The surface that this nanobody covered on its target, a PRC-barrel domain-containing protein, ran from a strand through a loop into a short helix, and took in a second loop nearby. All structures were computed, so every effect on binding described here is a prediction, not a measurement.

Target sequence: MLMVKETKIRGKDLRGKTIISDETGRKFGVVGDVSFIAETGELMNLILVEPTKATSDIQLQADDMGRFLVPFSSVKSVGDFVIVSEKDIF

Starting nanobody: QVQLVETGGGLVQAGGSLRLSCATSGFTIRYYRMGWYRQAPGKERELVASIFGDGDTDYADSVKGRFTISRDNAKNTISLEMNSLKPDDTAVYYCNIPTLSRGGKSNWGQGTQVTVSS

Modelled complex:
Amino acid sequence: MLMVKETKIRGKDLRGKTIISDETGRKFGVVGDVSFIAETGELMNLILVEPTKATSDIQLQADDMGRFLVPFSSVKSVGDFVIVSEKDIF
Amino acid sequence: QVQLVETGGGLVQAGGSLRLSCATSGFTIRYYRMGWYRQAPGKERELVASIFGDGDTDYADSVKGRFTISRDNAKNTISLEMNSLKPDDTAVYYCNIPTLSRGGKSNWGQGTQVTVSS
Repeated sequence: MLMVKETKIRGKDLRGKTIISDETGRKFGVVGDVSFIAETGELMNLILVEPTKATSDIQLQADDMGRFLVPFSSVKSVGDFVIVSEKDIF
Repeated sequence: QVQLVETGGGLVQAGGSLRLSCATSGFTIRYYRMGWYRQAPGKERELVASIFGDGDTDYADSVKGRFTISRDNAKNTISLEMNSLKPDDTAVYYCNIPTLSRGGKSNWGQGTQVTVSS
């Protein structure tokens, strides 16, 4: 069970949620999967599916397969959407 | 292993139509912006159409209004419908992941030949 601020959020509960910029309100894509640090079970990254044109304006890291990664540390809030800070992605 | 297999090319008269298909394996296209490229003899490979995960598209000016890119994430396929073909469209056509990010890996298939006669 992973904790994000005042709520319990499991990694699988994030899948399918739209990722929105806190700063600009623009959509980057959808959470397709999550990755973990094996030793601790902590969420490491959200793996992006259906990347939008907005992703061309930012420098997301990618895994060995070229899938875009959004670090979990950039997540500001989770509700119907996953809200991330663009400045925390770097 | 990542593989891309292009099909649907052939010989067609000017003004005709073709539909290209790209079957992909070894990766899930839902993660990527996808594109169709072409390479005519003596020219560099050029991106002619791309489609983002949300369905937004971009086209080279030379093909706008004539070509339509589409994707089927469930079948892991990308298609290119080509109408009003011109001799200048003669090329080998390839699908791939546009390489705007340095973190992506790119594997080219054999391509499919499109030949447009006048």

Residues are numbered sequentially along each chain, not by an antibody scheme. In the starting model, the binder's CDR1 lay against the target's I47, V49, E50 and M65 to R67, while CDR2 met P51 to K53. This design served as the first lead.

The first variant was Y32L/K105W. In CDR1, Y32 had hydrogen-bonded to the backbone of the target's M65 and rested against M65, G66 and R67; K105, in CDR3, had no stable contact. Judged against the current lead, predicted binding was greatly diminished. The model could not place the binder reliably. Leucine lacks tyrosine's ring and hydroxyl, a plausible cost, although the new tryptophan may have contributed.

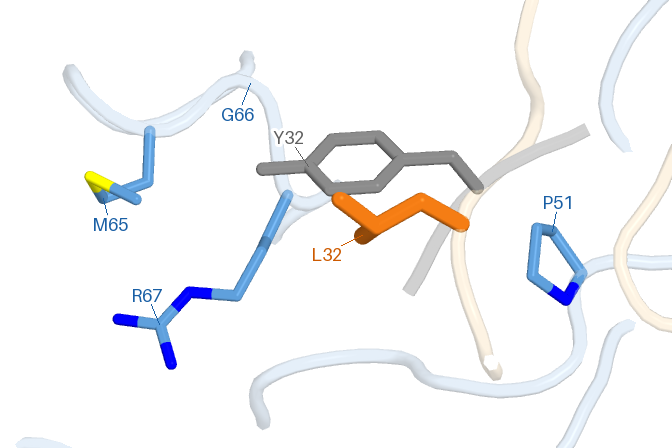
Y32L beside the target's P51, M65, G66 and R67, with the old side chain gray, the new one orange and target residues blue. Only one of the repeated predictions is pictured each time, with dashes for its possible hydrogen bonds; the text counts only contacts that most of the models share.

In R30Y/G103P, the CDR1 arginine had touched the target's V49 and held E50 through both a salt bridge and a backbone hydrogen bond. G103, in CDR3, had made no lasting contact. Predicted affinity worsened, and no dependable pose emerged. Tyrosine cannot pair charges with a glutamate, and proline may have constrained CDR3 unfavorably.

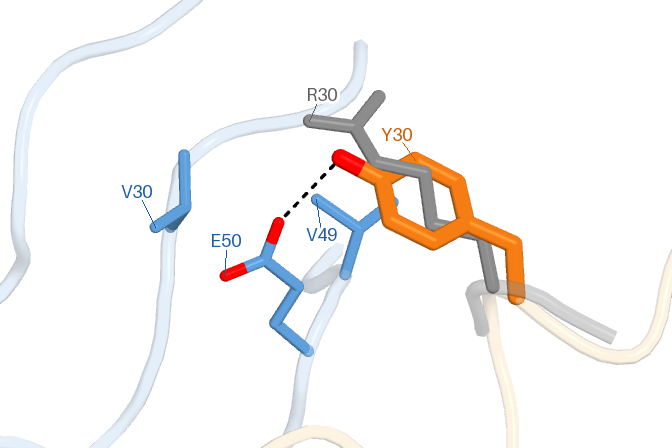
R30Y with the target's V30, V49 and E50.

D54E/S101G lengthened a CDR2 aspartate that lay against the target's T52 and trimmed a CDR3 serine with no regular partner. Modeled binding worsened sharply, leaving the binder's position uncertain. The original contacts do not explain so large a loss.

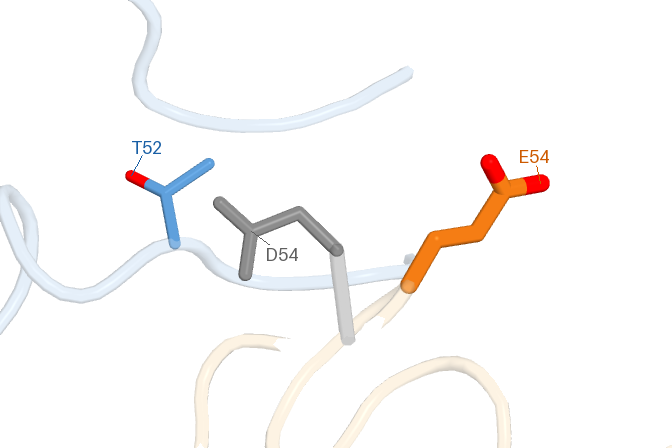
D54E, overlaid on the earlier pose, near the target's T52.

Y31L/L100T replaced a CDR1 tyrosine that sat against the target's I47, V49 and R67, along with a CDR3 leucine lacking steady contacts. The target was predicted to be held about equally tightly, and the lead was kept. The pose shifted: L31 retained V49 and took over the backbone hydrogen bond to E50 from the binder's R30. The binder's T57 and D58 added contacts with K53, and its I97 reached G66. Leucine's hydrophobic side chain probably suited V49, with gains elsewhere offsetting the losses.

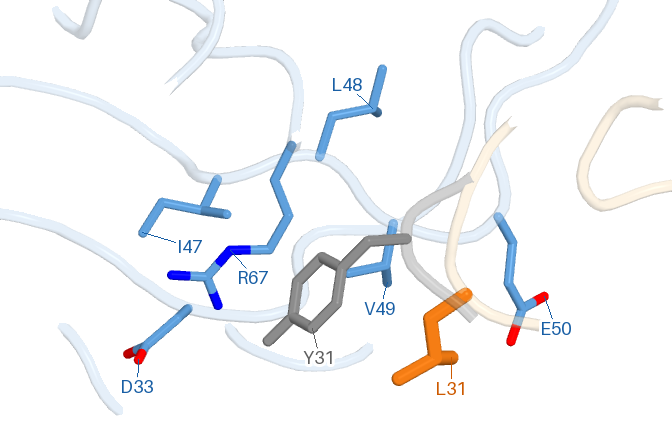
Y31L among the target's I47, V49, E50 and R67.

Y32L/F52P again removed the tyrosine bonded to the target's M65, together with a CDR2 phenylalanine lying along T52 and K53. This variant was expected to bind much worse, and it had no trustworthy pose. Losing both rings may have left too little contact surface, and proline could also have distorted CDR2.

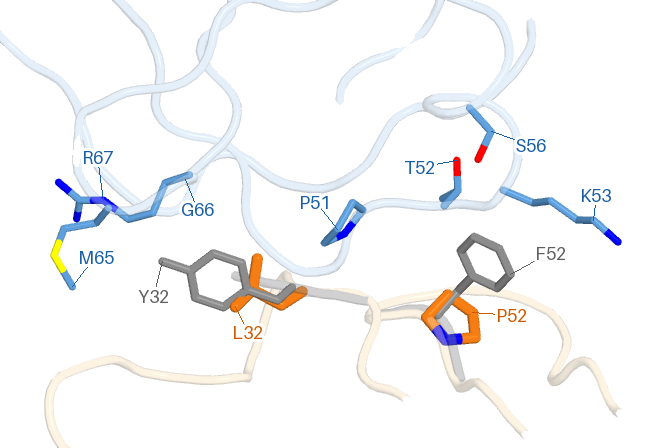
Y32L/F52P, overlaid on the earlier pose, with the target's T52, K53 and M65 to R67.

R30G/Y31I altered the neighboring binder residues that together covered the target's I47, V49, E50 and R67. The pair conferred far weaker predicted binding, with no settled placement. Since leucine had been tolerated at position 31, the missing arginine or isoleucine's branching close to the backbone may have been responsible.

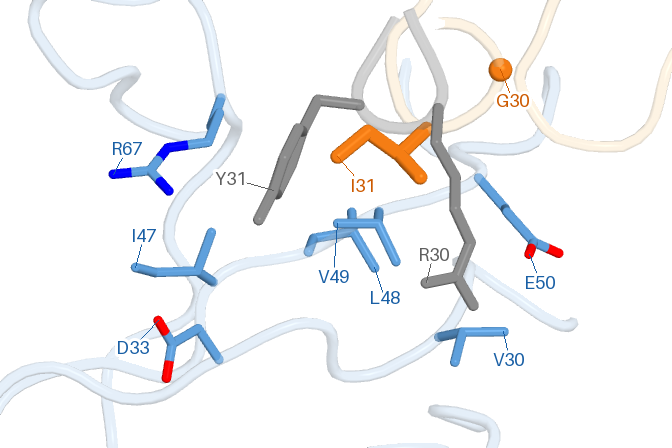
R30G/Y31I facing the target's I47, V49, E50 and R67.

In R33Q/G103R, the CDR1 arginine had only grazed the target's P51 and S56, and the CDR3 glycine had no persistent partner. Predicted affinity improved greatly, and this became the current lead. Q33 merely brushed P51, and R103 was just within reach of A62, so direct contacts do not explain the gain. A smaller, neutral residue may have fitted better near the helix bearing the target's K53, but neither substitution was tested alone.

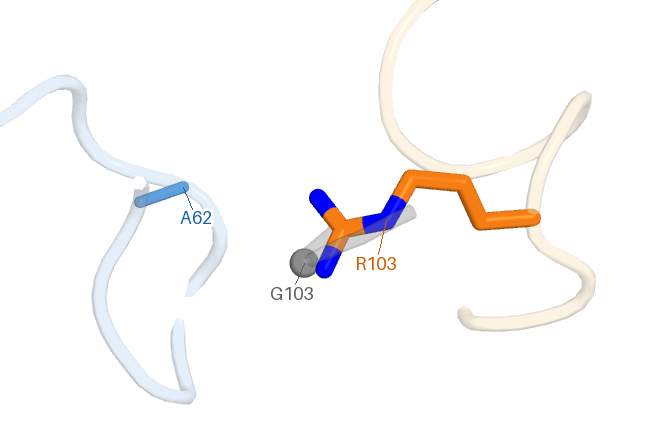
G103R near the target's A62, with the old binder overlaid on the new pose.

On this new background, R30Y/G53S changed the arginine paired with the target's E50 and a CDR2 glycine whose backbone hydrogen-bonded to that of P51. Computed binding fell steeply, and the docking was unreliable. Besides the loss of the arginine's charge, even a small side chain at position 53 may have hindered the close approach of the backbones.

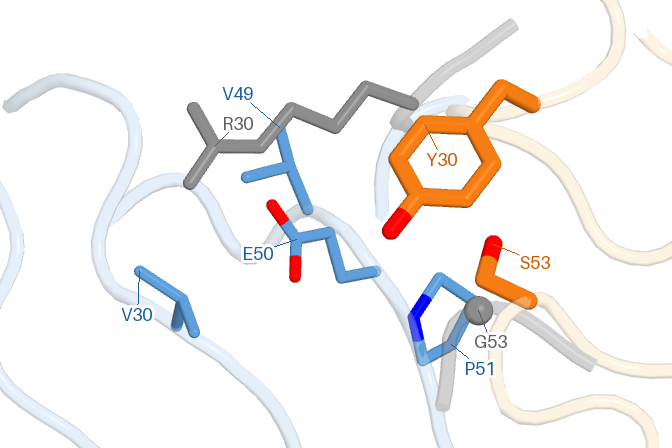
R30Y/G53S with the target's V49, E50 and P51.

Y31D/Y32D put aspartates in place of both CDR1 tyrosines, which had contacted the target's I47, V49 and M65 to R67. The target was predicted to be held far more weakly, in no well-defined orientation. Short, charged side chains were probably poor partners for the hydrophobic strand residues and may have been repelled by the target's E50.

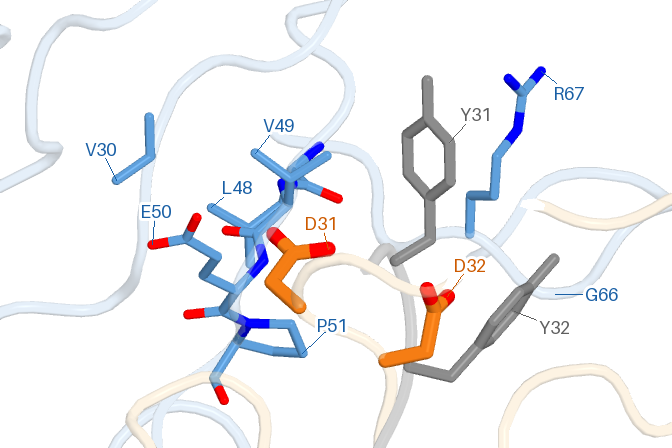
Y31D/Y32D, overlaid on the earlier pose, with the target's V49, E50, G66 and R67.

F52Y/G53H added a hydroxyl to the binder's ring beside the target's T52 and K53, and a bulky side chain to the glycine bonded to P51. The variant was modeled as a much poorer binder, without a credible pose. Crowding by histidine seemed likely, though the hydroxyl could not be ruled out.

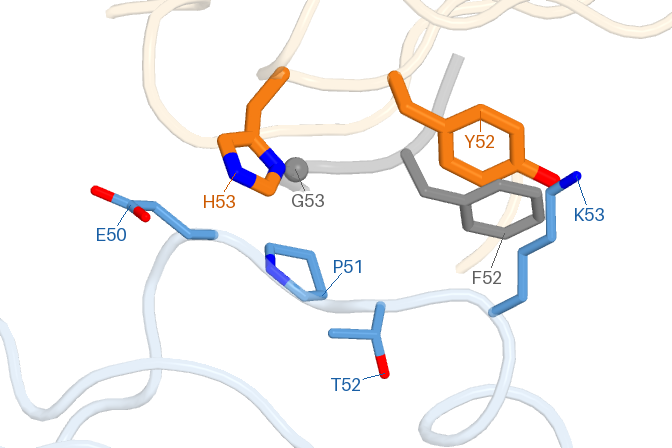
F52Y/G53H against the target's E50 to K53.

Y31G/T99Y removed the binder's side chain covering the target's I47, V49 and R67, and enlarged a CDR3 threonine that touched F68. Relative to the current lead, predicted binding was severely diminished. No clear arrangement was found. Glycine, unlike leucine, offered V49 no side chain, and the new tyrosine may have been too large beside F68.

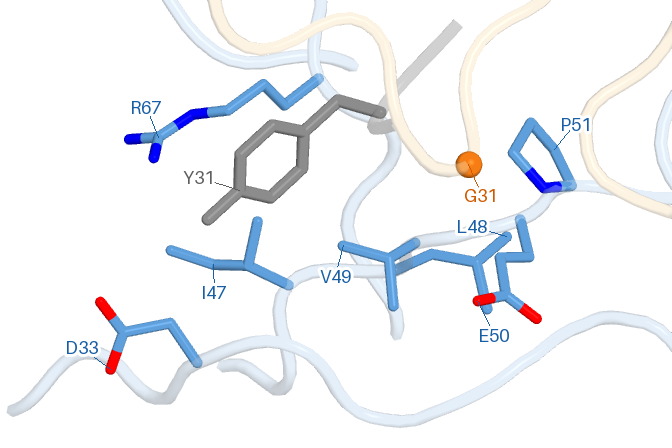
Y31G, overlaid on the earlier pose, with the target's I47, V49 and R67.

In D58G/L100N, the CDR2 aspartate had formed a salt bridge with the target's K53, while the leucine now skimmed M65 and G66. Expected affinity worsened. Neither new residue kept a stable contact. The lost salt bridge was the likelier cause, as a polar residue at position 100 had been tolerated in Y31L/L100T.

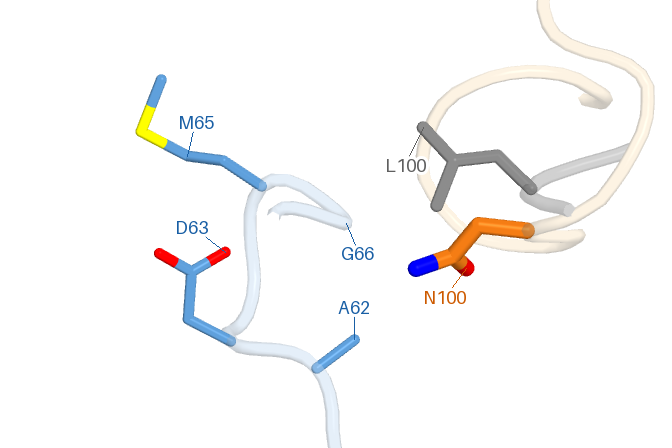
L100N near the target's A62, M65 and G66.

Y32L/F52Y exchanged the tyrosine at the target's M65 and G66 and the phenylalanine at T52 and K53. Predicted binding dropped substantially, and the pose was unresolved. Y32L had now accompanied a large loss with three different partners, which pointed to the tyrosine's importance without isolating it.

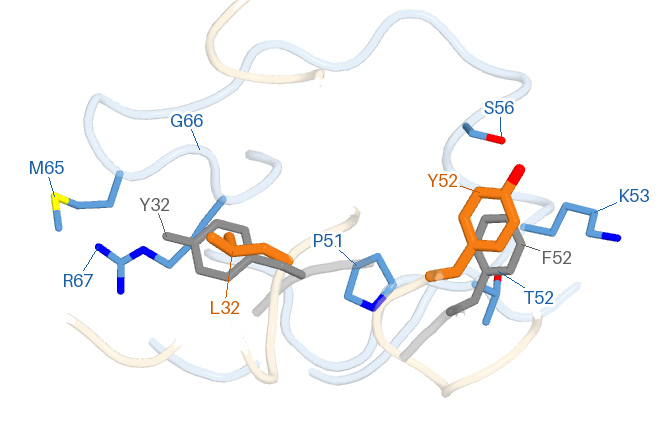
Y32L/F52Y with the target's T52, K53, M65 and G66.

R30G/T99S shortened the binder residues that engaged the target's V49 and E50 in one case and F68 in the other. The modeled hold on the target was much weaker. G30 scarcely reached E50, whose backbone bond passed to the binder's Y31. S99 kept F68 and bonded to the backbone of G66, and the binder's R102 reached L60 and F68. However, Y31 lost I47 and R67, and the binder's D58 lost its salt bridge to K53. The new CDR3 contacts apparently could not compensate.

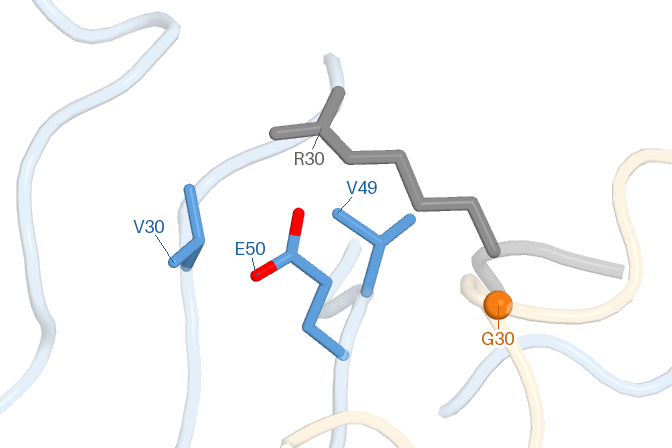
R30G beside the target's V30, V49 and E50.

Y32N/F52N placed asparagines where the binder's rings had met the target's M65 and G66, and T52 and K53. This variant was predicted to bind far worse and could not be positioned with confidence. Asparagine can hydrogen-bond, but probably lacked the reach and broad face of either ring.

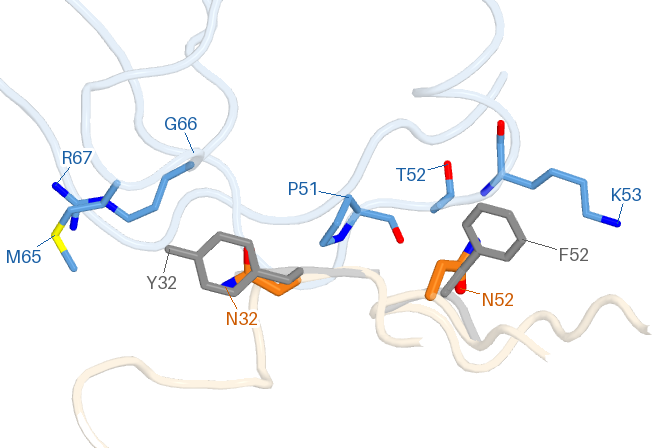
Y32N/F52N, overlaid on the earlier pose, with the target's T52, K53, M65 and G66.

D54L/P98A replaced the CDR2 aspartate resting against the target's T52 and a CDR3 proline with no steady contact. Compared with the current lead, it conferred improved predicted binding and was adopted. L54 nestled against K27, E50 and T52 and made a backbone hydrogen bond to E50. The binder's Q33 settled onto P51 and hydrogen-bonded to T55 and the backbone of T52. Leucine plausibly suited the nonpolar parts of its neighbors while removing a negative charge near E50, a charge that D54E had retained. A98 made no lasting contact but could have helped indirectly.

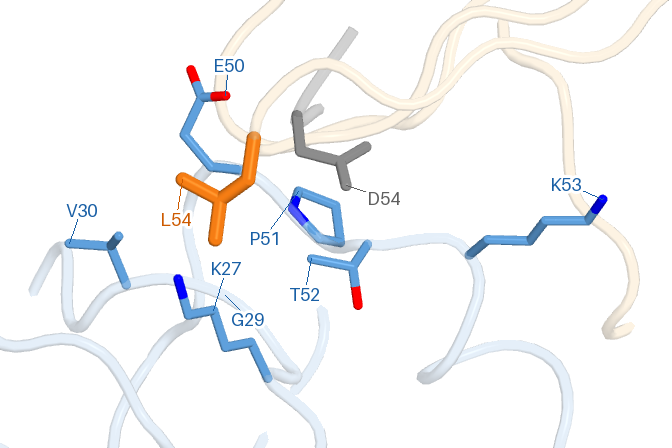
D54L among the target's K27, E50 and T52.

The best design overall thus carried R33Q/D54L/P98A/G103R. It was predicted to bind far better than the start, with a confidently modeled interface.

Final nanobody: QVQLVETGGGLVQAGGSLRLSCATSGFTIRYYQMGWYRQAPGKERELVASIFGLGDTDYADSVKGRFTISRDNAKNTISLEMNSLKPDDTAVYYCNIATLSRRGKSNWGQGTQVTVSS

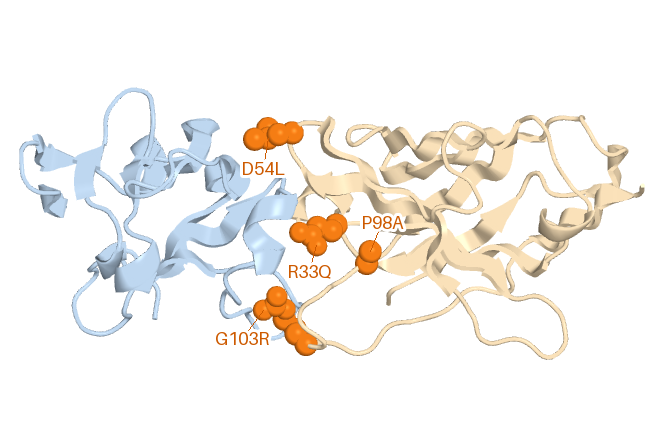
The final complex, with the target pale blue, the binder pale orange and the substituted side chains as orange spheres.

Because substitutions came in pairs, preferences at single positions remained inferences. The predictions favored a hydrophobic side chain at binder position 31 over the target's V49, tyrosine at 32 against the M65 to R67 loop, and phenylalanine at 52 along T52 and K53. They also favored glycine at 53 for the backbone bond to P51, aspartate at 58 opposite K53, neutral glutamine at 33 near T52 and T55, and leucine at 54 between K27, E50 and T52.

Arginine remained the preferred residue at binder position 30, although in the final model it kept only its V49 contact and backbone bond to E50. The side chain of E50 instead paired with the binder's framework R71, and N73 also hydrogen-bonded to that residue. The predictions argued against glycine at 30 or 31, aspartates at 31 and 32, loss of the rings at 32 and 52, added bulk at 53, and removal of the charge facing the target's K53.